How can a binder grip a surface where charged side chains crowd around small hydrophobic patches? Burying a charge costs energy, so the binder has to reach nonpolar atoms and backbone groups while leaving the charges paired or in water. That is the problem posed by this site on a BlaI/MecI/CopY family transcriptional regulator from Bacteroidales.

The target sequence is: MVRLTSKEEEILGYFWTKGPLFVRELLDLQEEPRPHYNTLSTIVRSLEEKGYIGYKVYGNTHQYYALVSEDDYRRNSLKQVIDKYYDNSYTRVVSTLIEEEALTIDELQELIRQIKNK

The starting binder, a 118-residue nanobody, is: EVQLVESGGGLVQPGGSLRLSCAASGFDFEDYAMSWVRQAPGKGLEWIGRINAGGFKAYNPSLKSLVTISRDNSKNTLYLQMNSLRAEDTATYYCARGWGPEGNFEYWGQGTTVTVSS

Structure prediction before any mutation:
Amino acid sequence: MVRLTSKEEEILGYFWTKGPLFVRELLDLQEEPRPHYNTLSTIVRSLEEKGYIGYKVYGNTHQYYALVSEDDYRRNSLKQVIDKYYDNSYTRVVSTLIEEEALTIDELQELIRQIKNK
Amino acid sequence: EVQLVESGGGLVQPGGSLRLSCAASGFDFEDYAMSWVRQAPGKGLEWIGRINAGGFKAYNPSLKSLVTISRDNSKNTLYLQMNSLRAEDTATYYCARGWGPEGNFEYWGQGTTVTVSS
Repeated sequence: MVRLTSKEEEILGYFWTKGPLFVRELLDLQEEPRPHYNTLSTIVRSLEEKGYIGYKVYGNTHQYYALVSEDDYRRNSLKQVIDKYYDNSYTRVVSTLIEEEALTIDELQELIRQIKNK
Repeated sequence: EVQLVESGGGLVQPGGSLRLSCAASGFDFEDYAMSWVRQAPGKGLEWIGRINAGGFKAYNPSLKSLVTISRDNSKNTLYLQMNSLRAEDTATYYCARGWGPEGNFEYWGQGTTVTVSS
């Protein structure tokens, strides 16, 4: 399954945090040294072609916006890793994290408590 | 040259199931969002659903329980699974390139006809 490049993912993040943007506005938000407008426009068009952002027409220009929420994107990215390397078993992932001491039993119990109190 | 060729249509009894295919060529299929639309006799186009390059799906709410969209990037093929078919699902079914929020797709196929009849 096609994944976004690191730059595409970075640019998508601006739409999650800033909402709808024209490419000119996105350019003004970039860190120095800023990319050339055409470089940024190409990345934005790639995200649109892939279906991660859409647009509304305003005269001869487009205002872009996210089609996929940050939460949905992150959840799907995790799902793809779990599908590929863990045979779609979420319990295997948790077991691995406990075995690697990246997640303690106490931490897991606290997470369960937090979920139940929502 | 961008080409989209639908197949899998035919006659099916009410309550039956059918899977339509759309073979894509002439572009990097895995980098594009894809859509299914249909047109019943004497009616306008009706959006069925969409799938982006990363596998995120959106469906027409009135059809969501009846259809499933999928893609196989290794075969450059888009699929539409339809279940519990009714006479009102009789239509010509088209695949199109793009998420298409504004309704006009630049590239789409010739269509495949589904007839739901006793």

Numbering is sequential along each chain and follows no antibody scheme. All structures and binding changes here are computed, and none has been checked by experiment.

The site includes the target's helical Glu48, Glu49 and Lys50, the loop residues Gly51 and Tyr52, a stretch from Leu67 to Gln80, and the chain's first two residues. All three of the nanobody's binding loops, CDR1 to CDR3, reach it. Each round makes two swaps in the incumbent, the best design so far.

## Round 1: A53V and F56I

Does the variant with A53V and F56I outperform the starting design at binding? No, it is predicted to underperform badly.

In CDR2, Ala53 shares a backbone hydrogen bond with target Lys50, while Phe56 nestles against target Tyr52, Val68, Asp72, Tyr73 and Asn76. The variant has no reliable pose. Isoleucine may cover that broad patch less well than a ring, though the swaps cannot be judged separately.

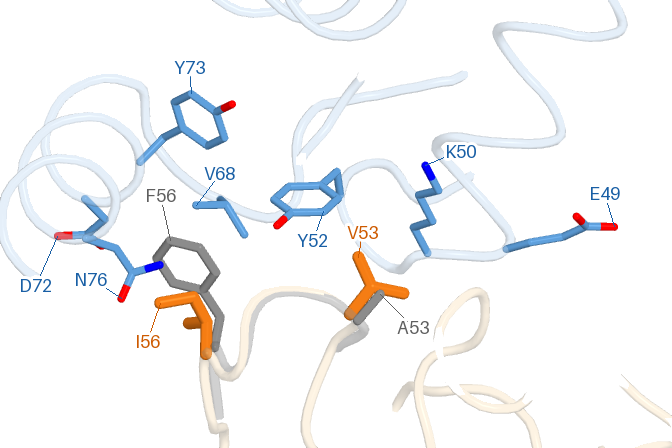
F56I and A53V are laid onto the earlier pose, with old side chains gray, new ones orange, and target residues including Lys50, Tyr52 and Tyr73 blue. Only one of the repeated predictions is pictured each time, with dashes for its possible hydrogen bonds; the description keeps to bonds found in a majority of the models.

## Round 2: A53V and G55S

Do A53V and G55S improve or worsen binding? They greatly worsen it in the prediction.

Ala53 rests on target Lys50, but its CDR2 neighbour Gly55 has no lasting contact, and the variant cannot be placed with confidence. Glycine permits backbone angles that serine disfavours, so the loop's shape may suffer.

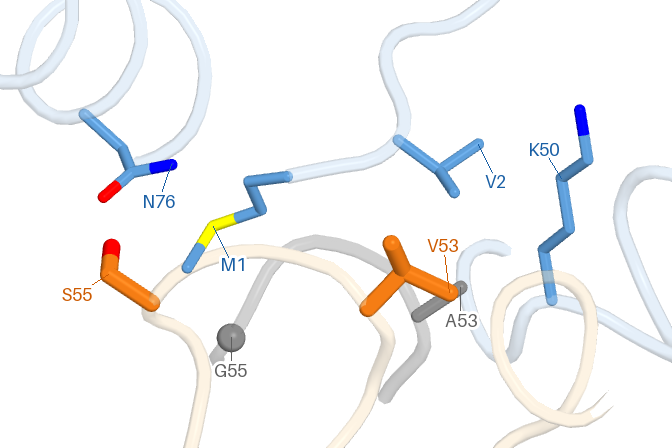
A53V and G55S are overlaid on the earlier pose near target Val2, Lys50 and Asn76.

## Round 3: Y32R and G55S

Do Y32R and G55S make the binder stickier? No, it is modelled as far less sticky.

Tyr32 in CDR1 lies against target Glu49. Arginine might seem a natural partner for glutamate, yet no trustworthy pose supports a salt bridge. The lost ring, the lost glycine or both could be responsible.

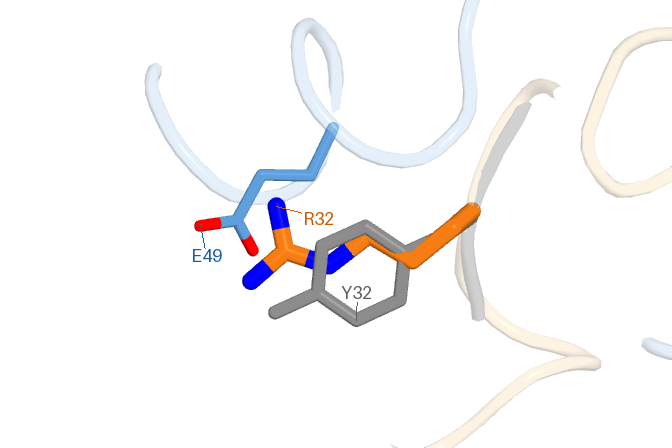
Y32R is overlaid on the earlier pose beside target Glu49.

## Round 4: N52H and A53G

How does predicted affinity change with N52H and A53G? It falls.

Asn52 in CDR2 hydrogen-bonds to the backbone of target Gly51 and touches target Tyr52. The new contacts are uncertain, but histidine may miss that bond, and glycine removes the methyl group beside target Lys50.

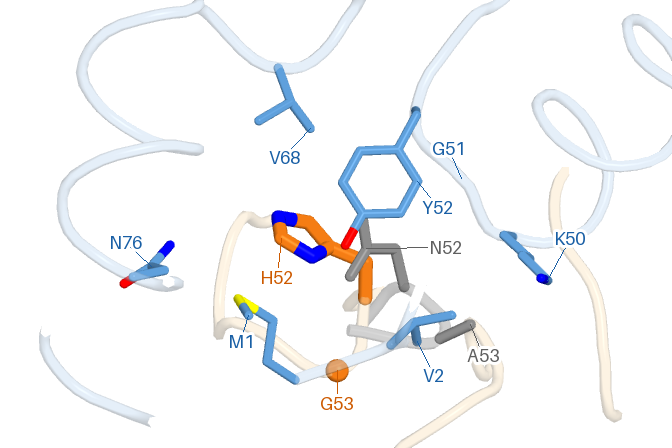
N52H and A53G appear with target Lys50, Gly51 and Tyr52.

## Round 5: G54F and K57T

Does the variant with G54F and K57T outperform the incumbent? No, its predicted binding is much weaker.

The backbone of CDR2's Gly54 hydrogen-bonds to target Asn76 and Gln80, whereas binder Lys57 has no steady partner. No convincing pose emerges, perhaps because so close an approach leaves little room for a ring.

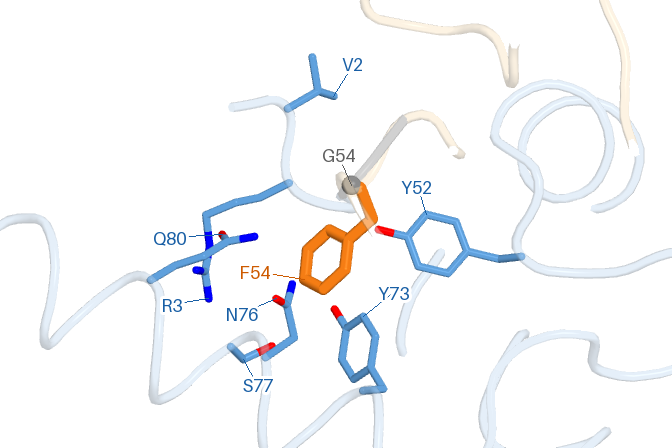
G54F is overlaid on the earlier pose near target Tyr52, Asn76 and Gln80.

## Round 6: A53V and W99V

Do A53V and W99V improve or worsen binding? They are predicted to improve it greatly, and this variant becomes the incumbent.

Val53 keeps alanine's backbone bond and packing with target Lys50. In CDR3, Val99 touches target Gly51 and Leu67 as tryptophan does, and CDR2's Arg50 now reaches Leu67 too. The smaller side chain may let the loops settle closer. A53V also appears in two losing variants, which points toward W99V without isolating it.

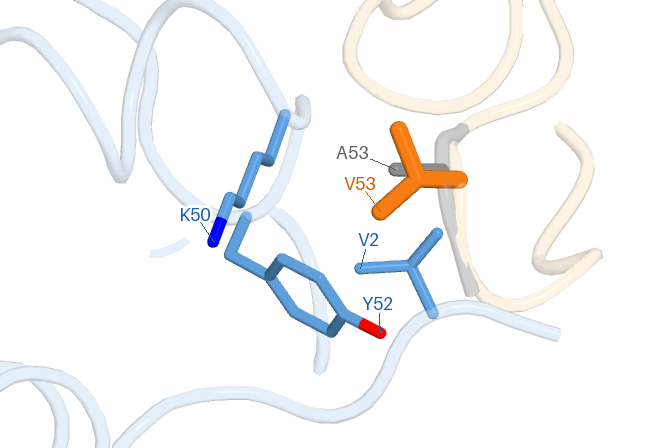
A53V appears with target Val2, Lys50 and Tyr52.

## Round 7: A33Y and F56V

Do A33Y and F56V make the new incumbent stickier? No, it is expected to be much less sticky.

Ala33 in CDR1 bonds backbone to backbone with target Glu49, and binder Phe56 covers the patch around target Tyr73. The variant's placement is unresolved. Tyrosine could crowd the first contact, and valine could underfill the second.

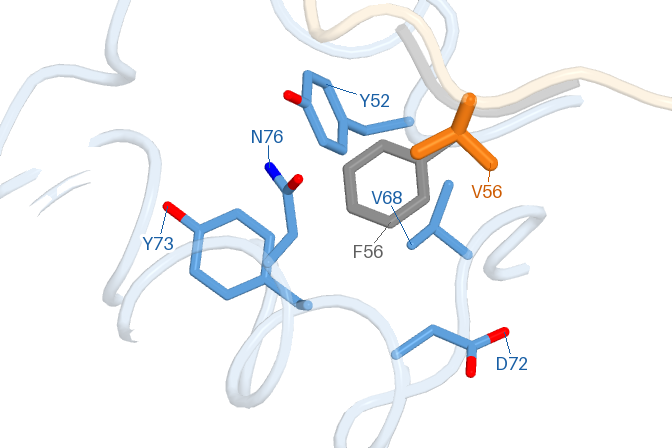
F56V is overlaid on the earlier pose among target Tyr52, Val68 and Tyr73.

## Round 8: V53W and F56W

What happens to predicted affinity with V53W and F56W? It falls steeply.

Both CDR2 positions already meet the target, Val53 at Lys50 and Phe56 around Tyr52 and Val68. The variant lacks a dependable pose, and two tryptophans may be more than this space can hold.

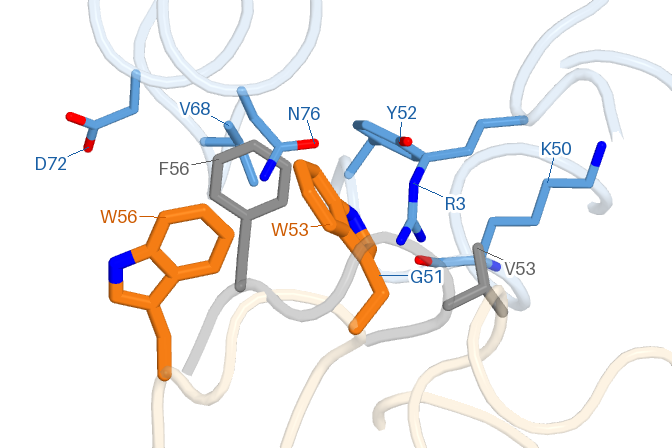
V53W and F56W appear with target Lys50, Tyr52 and Val68.

## Round 9: A33G and R50K

Does the variant with A33G and R50K outperform the incumbent? No, its computed binding falls far short.

Binder Ala33 bonds to target Glu49, and binder Arg50 leans on target Leu67. The new arrangement is unclear. Glycine may loosen CDR1, while lysine keeps the charge but lacks arginine's flat tip for packing.

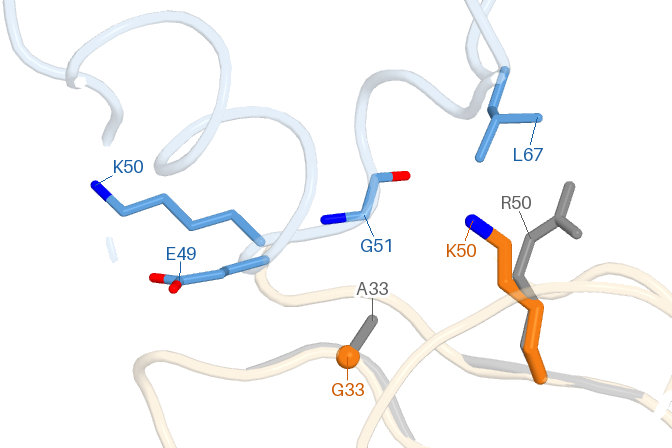
A33G and R50K are overlaid on the earlier pose near target Glu49 and Leu67.

## Round 10: Y32F and V53A

Do Y32F and V53A improve or worsen binding? They improve it in the prediction, and both are carried forward.

Phe32 still lies against target Glu49, so that CDR1 contact needs no hydroxyl. The restored Ala53 keeps the backbone bond and packing with target Lys50. These unchanged contacts do not explain the gain or show which swap supplies it.

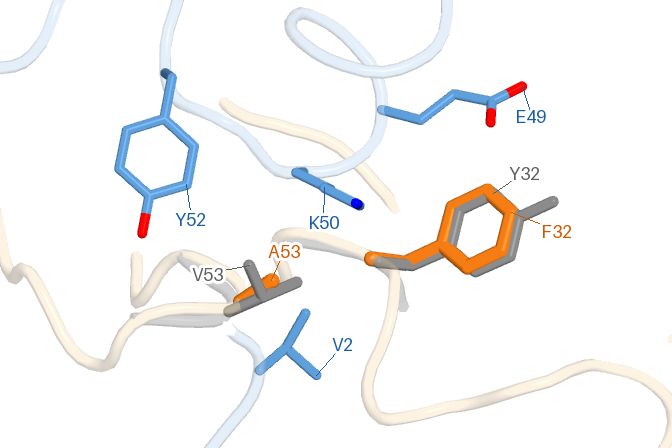
V53A and Y32F appear with target Glu49, Lys50 and Tyr52.

## Round 11: F32H and N52F

Do F32H and N52F make the binder stickier? No, it is predicted to be far less sticky.

Histidine makes the ring facing target Glu49 smaller and more polar, and phenylalanine cannot supply a side-chain hydrogen bond to target Gly51. Either could matter, but there is no reliable pose to inspect.

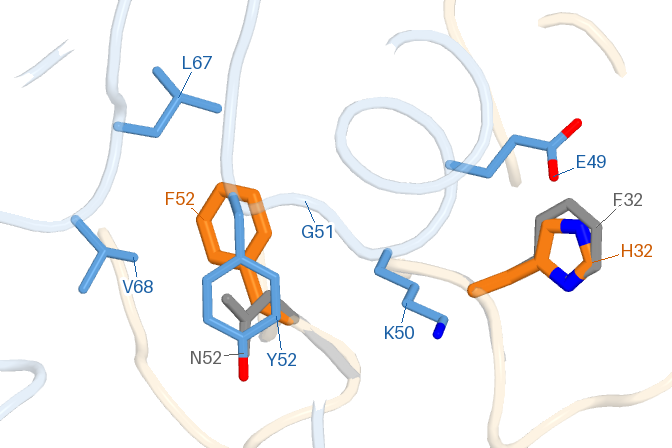
N52F and F32H are overlaid on the earlier pose near target Glu49, Gly51 and Tyr52.

## Round 12: F32Y and G54I

How does predicted affinity respond to F32Y and G54I? It drops sharply.

In the incumbent, Gly54 only grazes target Met1, Val2, Tyr52, Asn76 and Gln80. The variant cannot be confidently positioned. Since binder Tyr32 fits against target Glu49 in earlier designs, crowding or backbone strain from isoleucine seems the likelier cause.

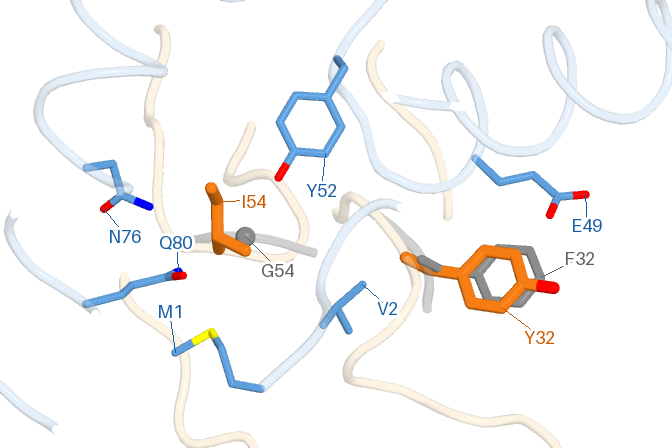
G54I and F32Y appear with target Glu49, Asn76 and Gln80.

## Round 13: F32H and A53D

Does the variant with F32H and A53D outperform the incumbent? No, its modelled binding is much poorer.

Aspartate might be expected to pair with target Lys50, but Ala53 holds that residue through backbone bonding and packing. With no credible pose, a partly buried charge is one possible cause, and losing Phe32 beside target Glu49 is another.

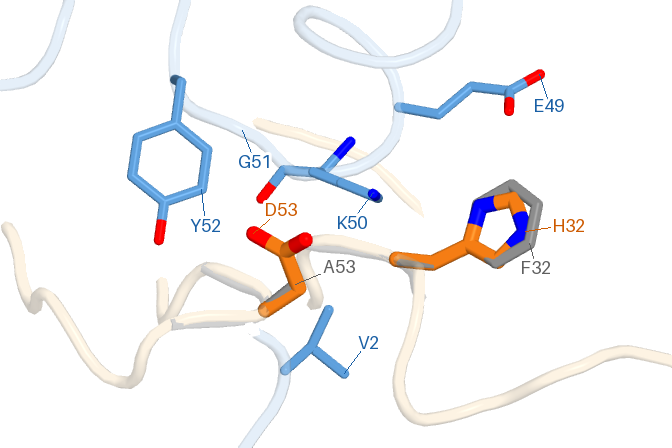
A53D and F32H are overlaid on the earlier pose near target Glu49 and Lys50.

## Round 14: D31E and V99H

Do D31E and V99H improve or worsen binding? They are predicted to worsen it greatly.

In CDR1, Asp31 brushes target Val2, Glu49 and Lys50, while Glu31 brushes only Val2. The pose shifts, and His99 trades target Gly51 and Leu67 for packing and a hydrogen bond with target Glu48. The new polar contact apparently cannot repay what is lost.

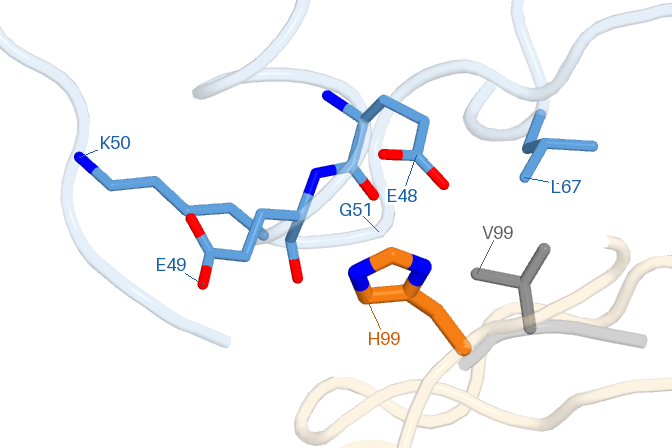
V99H appears with target Glu48, Gly51 and Leu67.

## Round 15: E30Y and F32N

Do E30Y and F32N make the binder stickier? No, it is computed to be much less sticky.

In CDR1, Glu30 rests on target Val2 and Phe32 on target Glu49, but neither replacement holds a steady contact. The binder shifts, and its Val99 leaves target Gly51, suggesting that CDR1 helps position the wider interface.

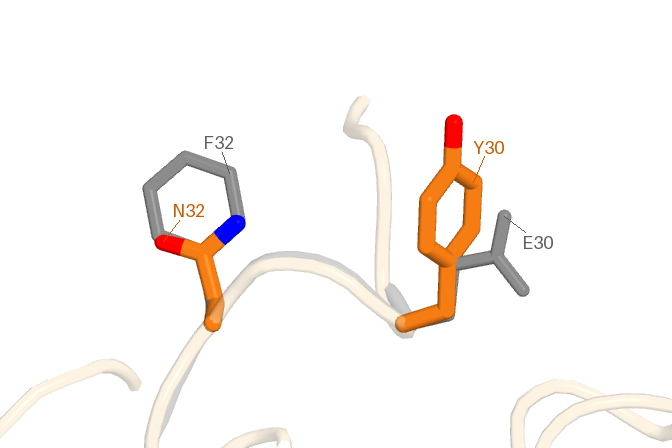
E30Y and F32N are shown with the old binder laid onto the new pose and no target residue close enough to draw.

## Round 16: R50K and N52D

Where does predicted affinity go with R50K and N52D? It falls a long way.

In CDR2, Arg50 touches target Leu67 and Asn52 bonds to target Gly51. The variant has no secure pose. Lysine may pack less well, and aspartate adds a charge while losing asparagine's side-chain hydrogen-bond donor.

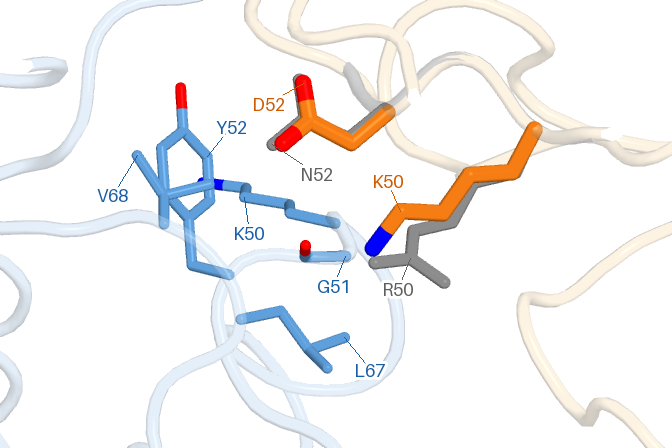
N52D and R50K are overlaid on the earlier pose near target Gly51, Tyr52 and Leu67.

## What the target wants

The best design comes from round 10. It differs from the start by Y32F and W99V and is predicted to bind far better.

Its sequence is: EVQLVESGGGLVQPGGSLRLSCAASGFDFEDFAMSWVRQAPGKGLEWIGRINAGGFKAYNPSLKSLVTISRDNSKNTLYLQMNSLRAEDTATYYCARGVGPEGNFEYWGQGTTVTVSS

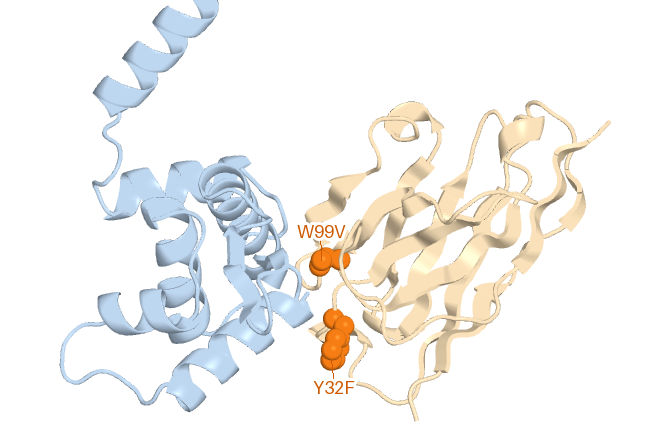
The final complex shows the target in pale blue and the binder in pale orange, with the Y32F and W99V side chains as orange spheres.

The predictions favor a binder that grips the target's backbone from Glu49 to Gly51, using the backbones of its own Ala33 and Ala53 and the neutral amide of Asn52. Valine also fits at binder position 53.

Around those bonds, they favor moderately sized packing groups: binder Phe56 in the patch around target Tyr52, Val68 and Tyr73, Phe32 against target Glu49, and a compact, nonpolar Val99 on target Gly51 and Leu67. Binder Arg50 and Glu30 add contacts with target Leu67 and Val2, respectively.

They disfavor variants that replace binder Gly54 or Gly55, put large rings at positions 33 or 53, resize Phe56, or place polar or charged groups at 32, 53 or 99. Because the swaps come in pairs, each preference is an inference, but together they point toward close fit and backbone hydrogen bonds over matching the target's charges.